# A nanobody against a Roadblock/LAMTOR2 domain

A cysteine sat in an exposed strand of the target, at the start of a stretch that ran through glutamine, isoleucine and threonine into a short helix. The target was a Roadblock/LAMTOR2 domain-containing protein from an unclassified Nitrososphaerota archaeon, and the binder was a 126-residue nanobody. All structures and effects on binding were computed, and none was measured.

Target sequence, possibly one domain of the protein: MTDDKVTISRVQRHLTCPQVTMVIDKQGSIIECQITESIGKIIDLSELTYIAKLVSLRYDVAQFHAILDGLQMTINIFKHVLTLTTFLNDGKLLIVIVPKNVNLFDLINAGEDVIGIEAFPPNRLAEK

Starting nanobody: QVQLQESGGGLVQAGGSLRLSCAASGSTLSNYATGWYRQAPGKEREFVAGINSRGITVYADSVKGRFTISRDNAKNTVYLQMNSLKPEDTAVYYCAVDTDEDSLKLNYPPGDMDYWGQGTQVTVSS

Here is the predicted structure of the unmutated complex.
């Protein structure tokens, strides 16, 4: 199983809902993509290559990484879907699209597992 | 002329696994979309899983997380790995190819498919 297929399978362990889970390169080309058929009732699947391209253009944000000490993930809330975008190795991006009724923290946890971070770390000022 | 040969079907206990193969001749499967479909007695043929020329995979909701479609370009063969099998998975399984070269195929209605295999029986006992 390729590293990108492993990435997708990690997302799917946290999210049992209908979904699009894809890995794209820095030019916005889809490298790996797995789709649950019923998500097509919510989004127009013919637009996935366009969505990938738009995300890649938006996330060429090296300046924000330098200023704010690294962008880890982005979540967008649309009328009918939630999306997660996060950075992978080698300039690749992970994009996850799910129905809006999905628990937001399940989506965040999937992203954290993929990139190996704790988005909500304990308050270290309480340690004494 | 594309010919498709399924193999790997059989009888298996619930919770078990099978791997189906769809070997093609007369065509290079990596250029096209390949789908697996199934038909249980008295039911309409339904989509199970598909893989397009770009390697994008689509799964029916009922099999997601249990079934995996893959392609071996060197062997010109598409596989369906079926894990955690249930009696409801009992059906004749067919592979089919859509030879539309210009399509980034993400939807797999049976009417889009140009060539079909003969089918292989999968029976899952409780």
């Amino acid at each position: 199983m390729t590293d990108d297929k492993v990435t997708i399978s990690r997302v799917q362990r946290h999210l049992t809902c209908p979904q699009v889970t894809m890995v794209i390169d820095k030019q916005g080309s889809i490298i790996e993509c797995q789709i649950t058929e019923s998500i097509g009732k919510i989004i127009d699947l013919s637009e996935l290559t366009y969505i990938a391209k738009l995300v890649s253009l938006r996330y060429d944000v090296a300046q924000f990484h330098a200023i704010l000490d690294g962008l880890q993930m982005t979540i967008n809330i649309f009328k009918h879907v939630l999306t997660l975008t996060t950075f992978l190795n080698d300039g690749k991006l992970l994009i996850v699209i799910v129905p809006k009724n999905v628990n937001l923290f399940d989506l965040i946890n999937a992203g954290e597992d993929v990139i190996g971070i704790e988005a909500f770390p304990p308050n270290r000022l309480a340690e004494k | 002329q594309v010919q498709l040969q399924e193999s790997g079907g059989g009888l298996v206990q619930a919770g078990g696994s099978l791997r189906l193969s769809c070997a093609a001749s007369g065509s290079t499967l990596s250029n096209y979309a390949t789908g697996w479909y199934r038909q249980a007695p008295g039911k309409e043929r339904e989509f199970v899983a598909g893989i397009n020329s770009r390697g994008i995979t689509v799964y029916a909701d009922s099999v997601k997380g249990r079934f995996t479609i893959s392609r071996d370009n060197a062997k010109n063969t598409v596989y369906l790995q079926m894990n955690s099998l249930k009696p409801e998975d009992t059906a004749v399984y067919y592979c089919a190819v859509d030879t539309d070269e210009d399509s980034l195929k993400l939807n797999y209605p049976p009417g889009d498919m140009d060539y079909w295999g003969q089918g292989t029986q999968v029976t899952v006992s409780s």

Numbering runs sequentially along each chain, with no antibody scheme. At the start, the nanobody's CDR2 lay along the target strand from C33 to I35 and reached E37. Framework residues F47, D61 and K64 met target Q19, Q34 and T36 through S38, while L104 and L106 in CDR3 rested against target helix residues T49 and L45, respectively. Each mutant was compared with the working design, the best one up to that point. Swaps always refer to the binder.

## The CDR2 strand

T57S/Y59Q sharply decreased predicted affinity. Binder T57 had made backbone hydrogen bonds with target C33 and I35, and Y59 had continued the pairing with I35 and E37 while leaning on Q34. The mutant could not be placed reliably. Serine and glutamine favor strands less than the residues they replaced, which may have loosened the pairing.

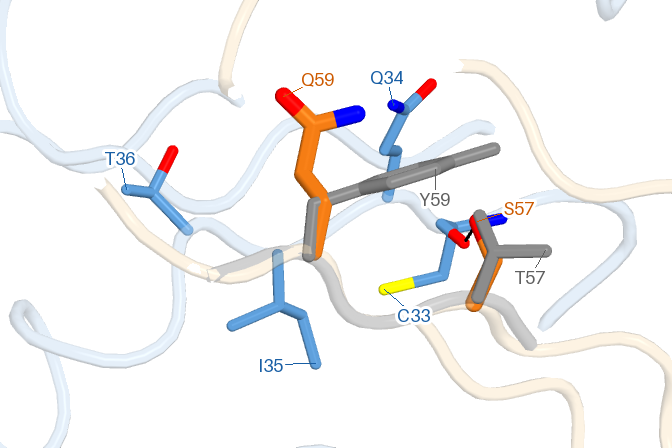
T57S/Y59Q beside target C33, Q34, I35 and T36, with old side chains in gray, new ones in orange and target residues in blue. Throughout, dashed lines are the polar contacts of just the one model drawn; a bond that most other predictions lack is treated as absent in the text.

With V58I/Y59N, predicted affinity again fell steeply. Binder V58 had rested against target I35 and E37, and no trustworthy complex emerged for the mutant. Isoleucine is a conservative replacement, so the small, polar asparagine seemed the likelier cause, though the swaps were not separated.

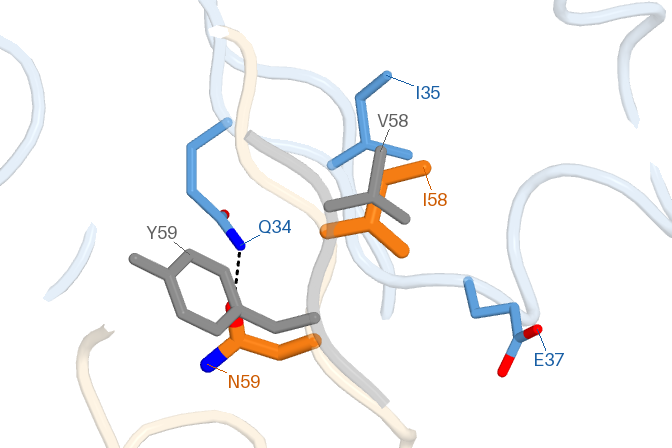
V58I/Y59N near target Q34, I35 and E37.

V58L/Y59L also brought a large decrease in predicted affinity. The binding geometry became uncertain, leaving no new contacts to read. Leucines kept this part of CDR2 hydrophobic, so that property alone was apparently not enough against the target's Q34 and I35.

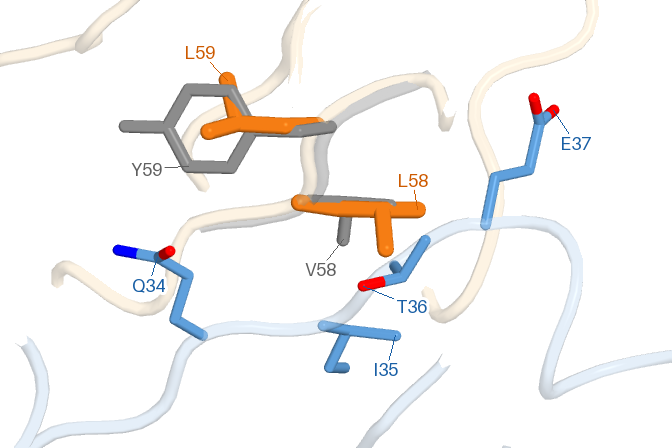
V58L/Y59L laid onto the earlier design's pose, with target Q34, I35, T36 and E37.

Predicted affinity dropped heavily for T57W/V58L. Y59 was intact, yet the mutant had no dependable placement. Tryptophan may have been too bulky where the binder's backbone approached target C33 and I35, although V58L could also have contributed. The starting nanobody remained the working design.

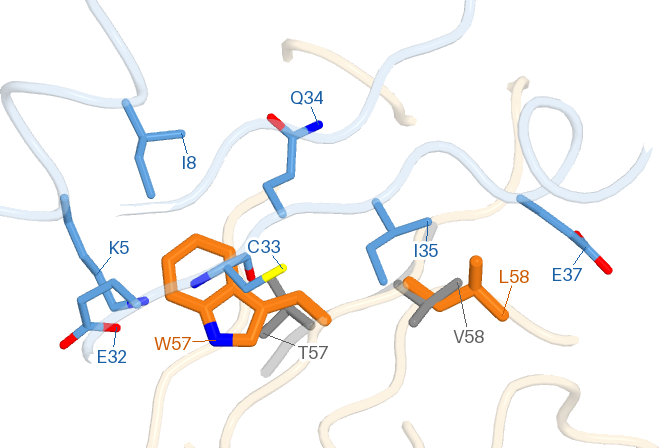
T57W/V58L among target K5, I8, E32 through I35, and E37.

## CDR2 and the CDR3 loop

T57I/L104N increased predicted affinity and became the working design. Binder I57 kept the backbone pairing with target C33 and I35 but lacked threonine's additional hydrogen bond to the C33 backbone. N104 only grazed target T49, where leucine had sat firmly. Binder Y59 lost its contact with target Q34, K64 lost its hydrogen bond to that residue, and D61 came near the like charge of target E37. These contacts did not explain the gain, though isoleucine's branched side chain generally suits a strand.

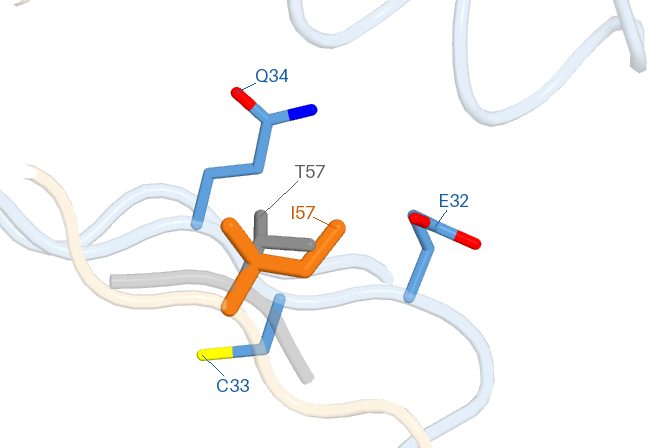
T57I next to target E32, C33 and Q34.

For I57L/Y59R, the decrease in predicted affinity was large. Both positions had paired with the target's backbone, and the mutant yielded no credible complex. Leucine lacks isoleucine's branch next to the backbone, and arginine put a flexible, charged chain in place of a ring. Either could have unsettled the strand.

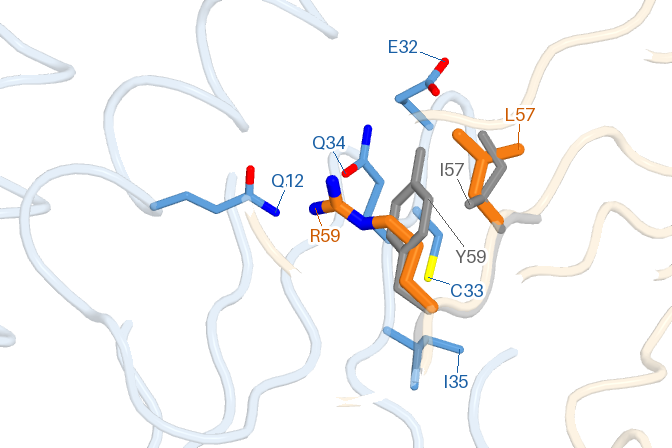
I57L/Y59R laid onto the earlier design's pose, with target Q12 and E32 through I35.

I57T/E101R decreased predicted affinity. Threonine recovered its extra hydrogen bond to target C33, and binder Y59 again leaned on Q34. Position 101 in CDR3 stayed clear of the target with either charge. The restored contacts were thus no guarantee of a gain, and the loss could not be assigned to one swap.

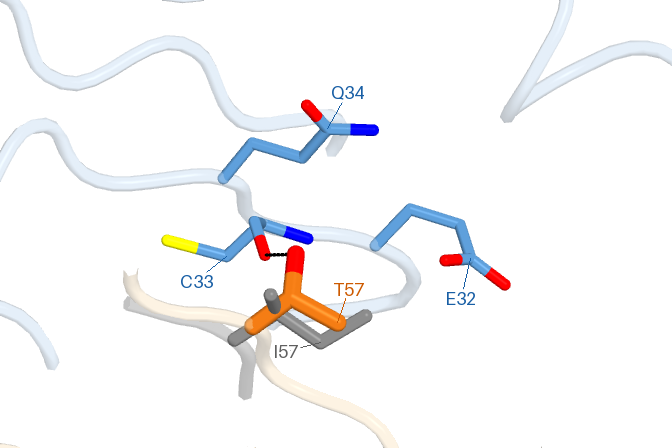
I57T beside target E32, C33 and Q34.

Predicted affinity increased with R54S/V58M, and both swaps were carried forward. Binder R54 had only brushed target T49, and serine made no lasting contact. M58 covered target I35 and E37 as valine had, and binder I56 now reached I35 too. Flexible methionine may have fitted the nonpolar surface around I35 better, but removing the arginine could also have helped.

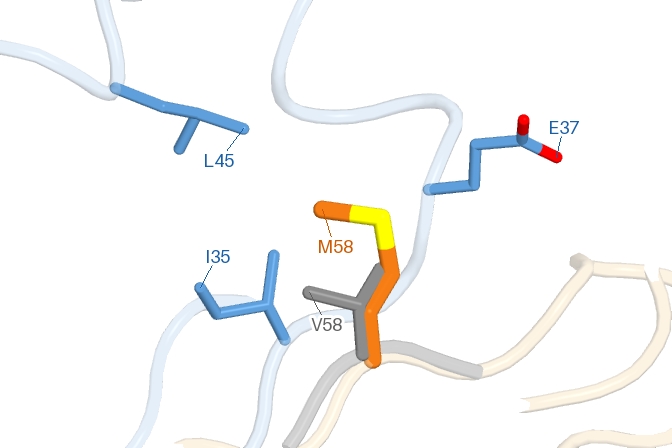
V58M with target I35, E37 and L45.

## Around the target's Q34 and I35

Y59K/L106P cut predicted affinity sharply. Binder K59 retained the backbone bonds to target I35 and E37, P106 touched I35 as well as L45, and binder K105 gained contact with target S46. The contacts gave no reason for the loss. A charge in place of the ring, or a proline constraining CDR3, may have carried a cost.

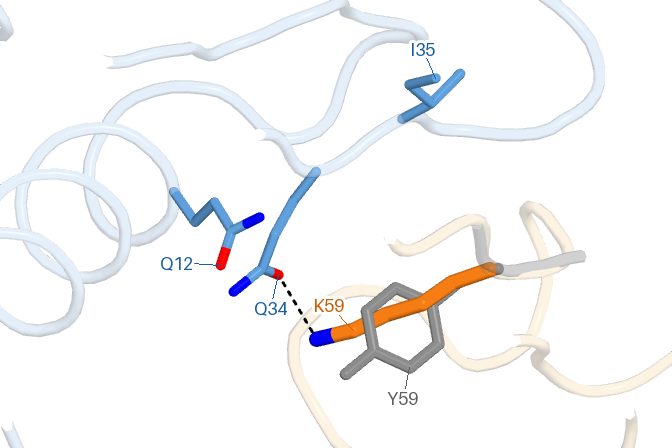
Y59K near target Q12, Q34 and I35.

A large decrease in predicted affinity followed G55P/Y59S. Binder S59 still paired with target I35 and E37, and P55 skimmed I31 and C33, where glycine had skimmed only C33. With the pairing intact, the cause was unclear. Proline may have strained the CDR2 turn, or serine may have supported the strand less well than tyrosine.

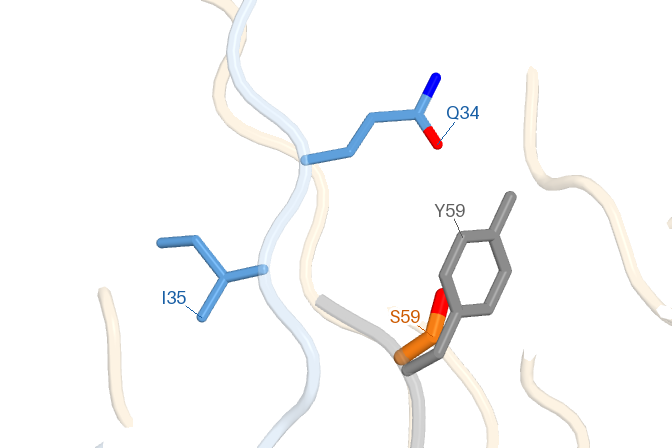
Y59S beside target Q34 and I35.

I57F/M58Y lowered predicted affinity greatly. In the working design, I57 by now lay against target Q34, and M58 against I35 and E37. The mutant's placement was unreliable. As with tryptophan at 57, aromatic bulk may have crowded the closely paired strands.

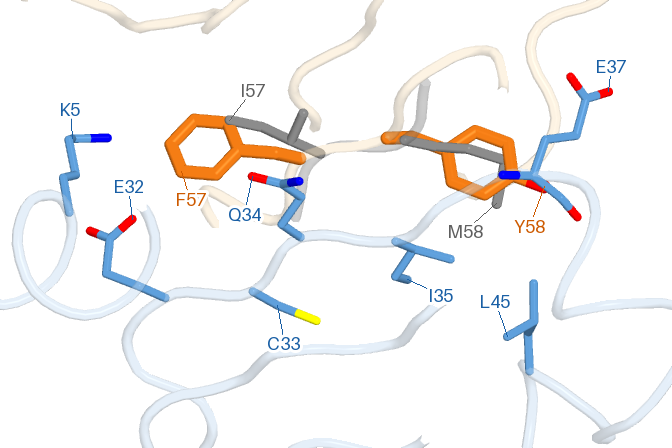
I57F/M58Y among target K5, E32 through I35, E37 and L45.

Under I56M/I57N, predicted affinity decreased by a wide margin. Binder M56 kept target C33 but lost I35, and N57 kept the backbone pairing but lost Q34. Binder Y59 and L106 picked up Q34 and I35, respectively, evidently without making up the difference. Losing neighboring branched, strand-favoring side chains was a plausible cause.

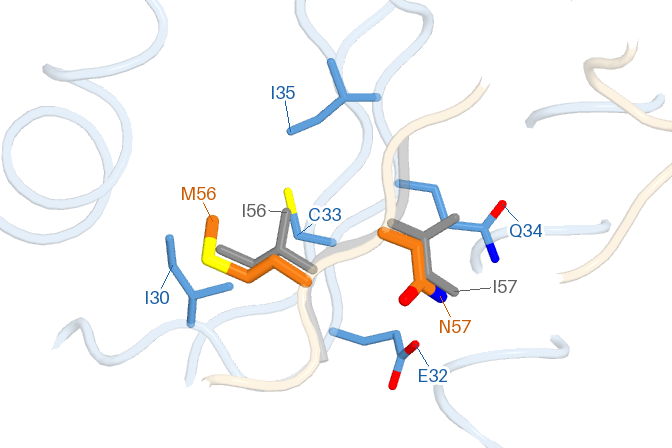
I56M/I57N with target I30 and E32 through I35.

## The helix at L45 and the adjacent strand

I56S/L106W produced a steep decrease in predicted affinity. Binder I56 had covered target C33 and I35, and L106 had met L45, but the mutant settled into no convincing complex. Serine could have left the nonpolar patch on the strand exposed, and tryptophan could have overfilled the space by the helix.

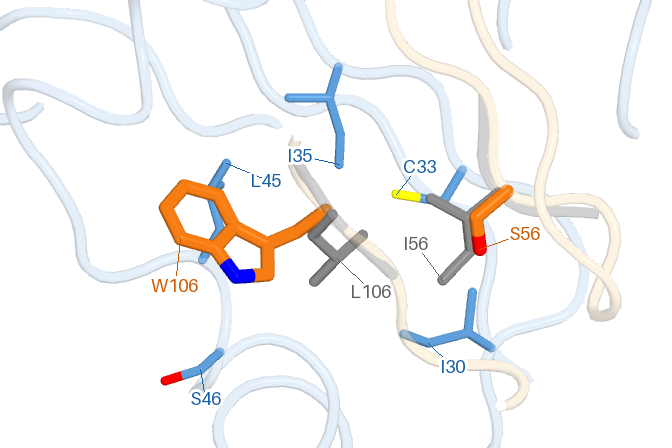
I56S/L106W laid onto the earlier design's pose, with target I30, C33, I35, L45 and S46.

I57T/L106F left predicted affinity essentially unchanged and was not adopted. Binder F106 spread across target I35, L45, S46 and L48, where leucine had met only L45. T57 regained its extra bond to C33 and gave up Q34, which binder Y59 took over. A gain from the ring may have offset a cost from threonine, or both swaps may have been neutral.

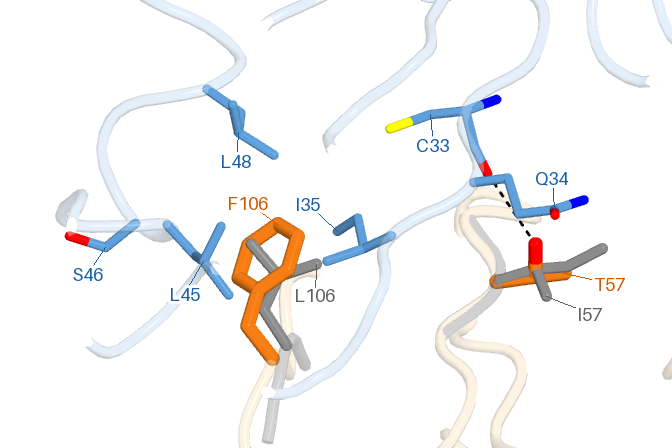
I57T/L106F with target C33, Q34, I35, L45, S46 and L48.

Predicted affinity also held level for Y59M/L106F, so the working design stood. Binder M59 kept the backbone bonds to target I35 and E37 and lay against Q34, while F106 reached I35, L45 and S46. Tyrosine was therefore replaceable in this combination, perhaps because methionine is long and uncharged, or because F106 compensated.

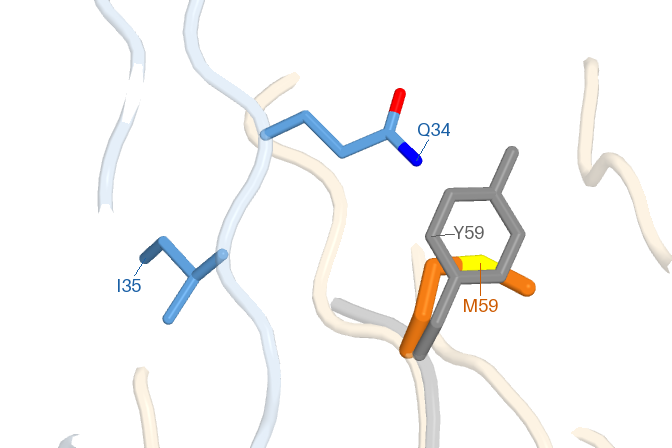
Y59M next to target Q34 and I35.

## CDR3's flanks and the CDR2 contact surface

D98G/P109E increased predicted affinity and became the working design. Neither CDR3 position engaged the target before or after, but binder L106 now touched target I35 in addition to L45. Adding a glycine and removing a proline may have freed the loop to settle between the target's strand and helix. Any such effect was indirect and could not be credited to either swap alone.

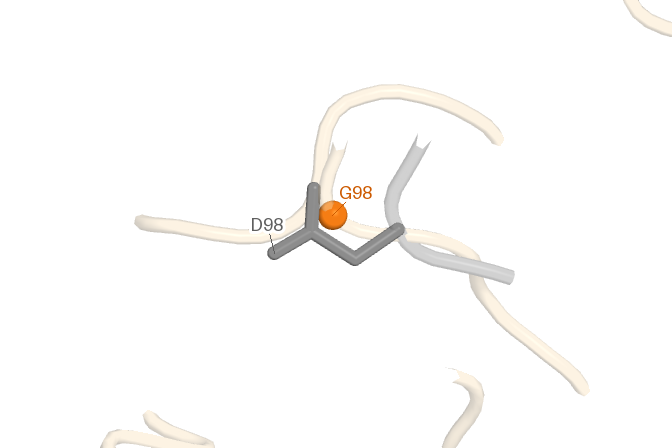
D98G, with no target residue close enough to be drawn.

M58K/Y59N decreased predicted affinity drastically. The mutant lacked a reliable binding mode, so the fate of the contacts with target I35 and E37 was unknown. Lysine might have complemented E37, but it also brought a charge toward nonpolar I35, and asparagine at 59 had already accompanied a large loss.

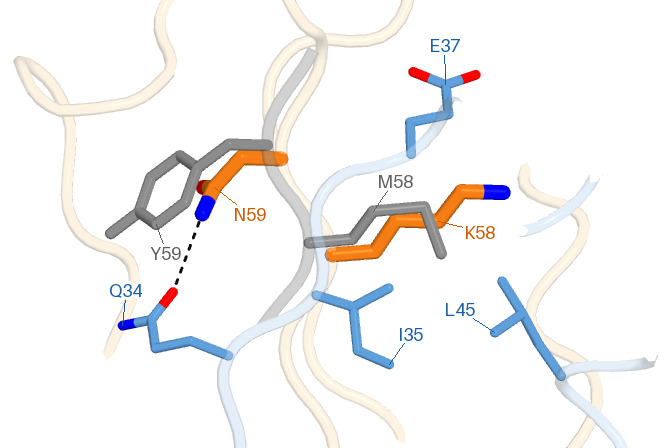
M58K/Y59N near target Q34, I35, E37 and L45.

G55V/T99V made no appreciable difference to predicted affinity and was not kept. Where binder G55 had skimmed target C33, valine bonded to its backbone and lay against I30, I31 and E32. Position 99 in CDR3 remained away from the target, and binder L106 lost I35. The gain along the strand may have been balanced by that loss.

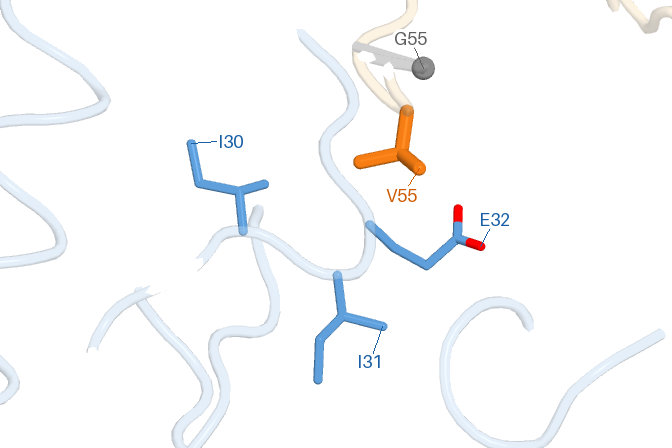
G55V beside target I30, I31 and E32.

## The resulting complex

The best design carried R54S/T57I/V58M/D98G/L104N/P109E. Its predicted affinity was far higher than that of the starting nanobody, and its interface was modelled with confidence.

Final nanobody: QVQLQESGGGLVQAGGSLRLSCAASGSTLSNYATGWYRQAPGKEREFVAGINSSGIIMYADSVKGRFTISRDNAKNTVYLQMNSLKPEDTAVYYCAVGTDEDSNKLNYEPGDMDYWGQGTQVTVSS

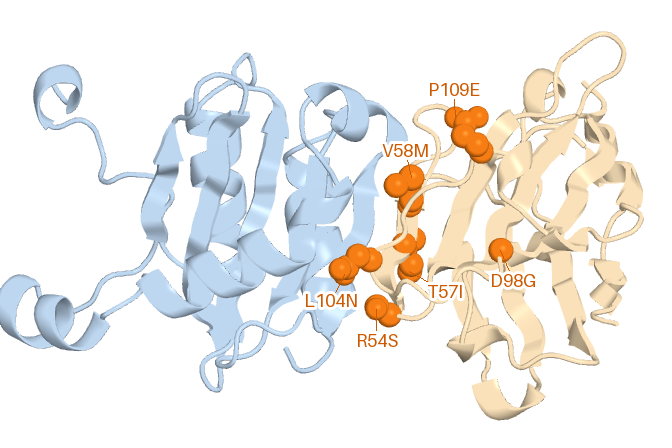
The whole final complex, with the target in pale blue, the binder in pale orange and side chains that differ from the start as orange spheres.

## What the target wants

The predictions favored a CDR2 strand paired with the target's backbone, binder position 57 bonding to C33 and I35, and position 59 to I35 and E37. Side chains appeared to matter even where those bonds survived, although the swaps always came in pairs and individual preferences remain inferences. The favored strand had isoleucine at 56 over target C33 and I35, a branched residue at 57 (isoleucine, with threonine tolerated), and methionine at 58 against I35 and E37. Position 59 did best with tyrosine, or with methionine alongside F106.

In CDR3, the models favored leucine or phenylalanine at 106, bridging target I35 and L45. Position 104 could be polar, and N104 hydrogen-bonded to target T49 in the final complex. G98 and E109 together helped without touching the target. The framework, never varied, supplied F47 against target E37, K64 against Q19 and T36, and D61 against T36 with hydrogen bonds to S38, despite the nearby like charge of E37.

The predictions argued against aromatic bulk at 57 or 58, against replacing I56, and against polar or charged substitutes at 59. Mutants containing leucine at 57, 58 or 59, lysine at 58, asparagine or serine at 57, proline at 55 or 106, or tryptophan at 106 also fared poorly. Added contacts alone did not reliably raise predicted affinity, and the favored designs kept the strand pairing and the nonpolar cover over the target's I35.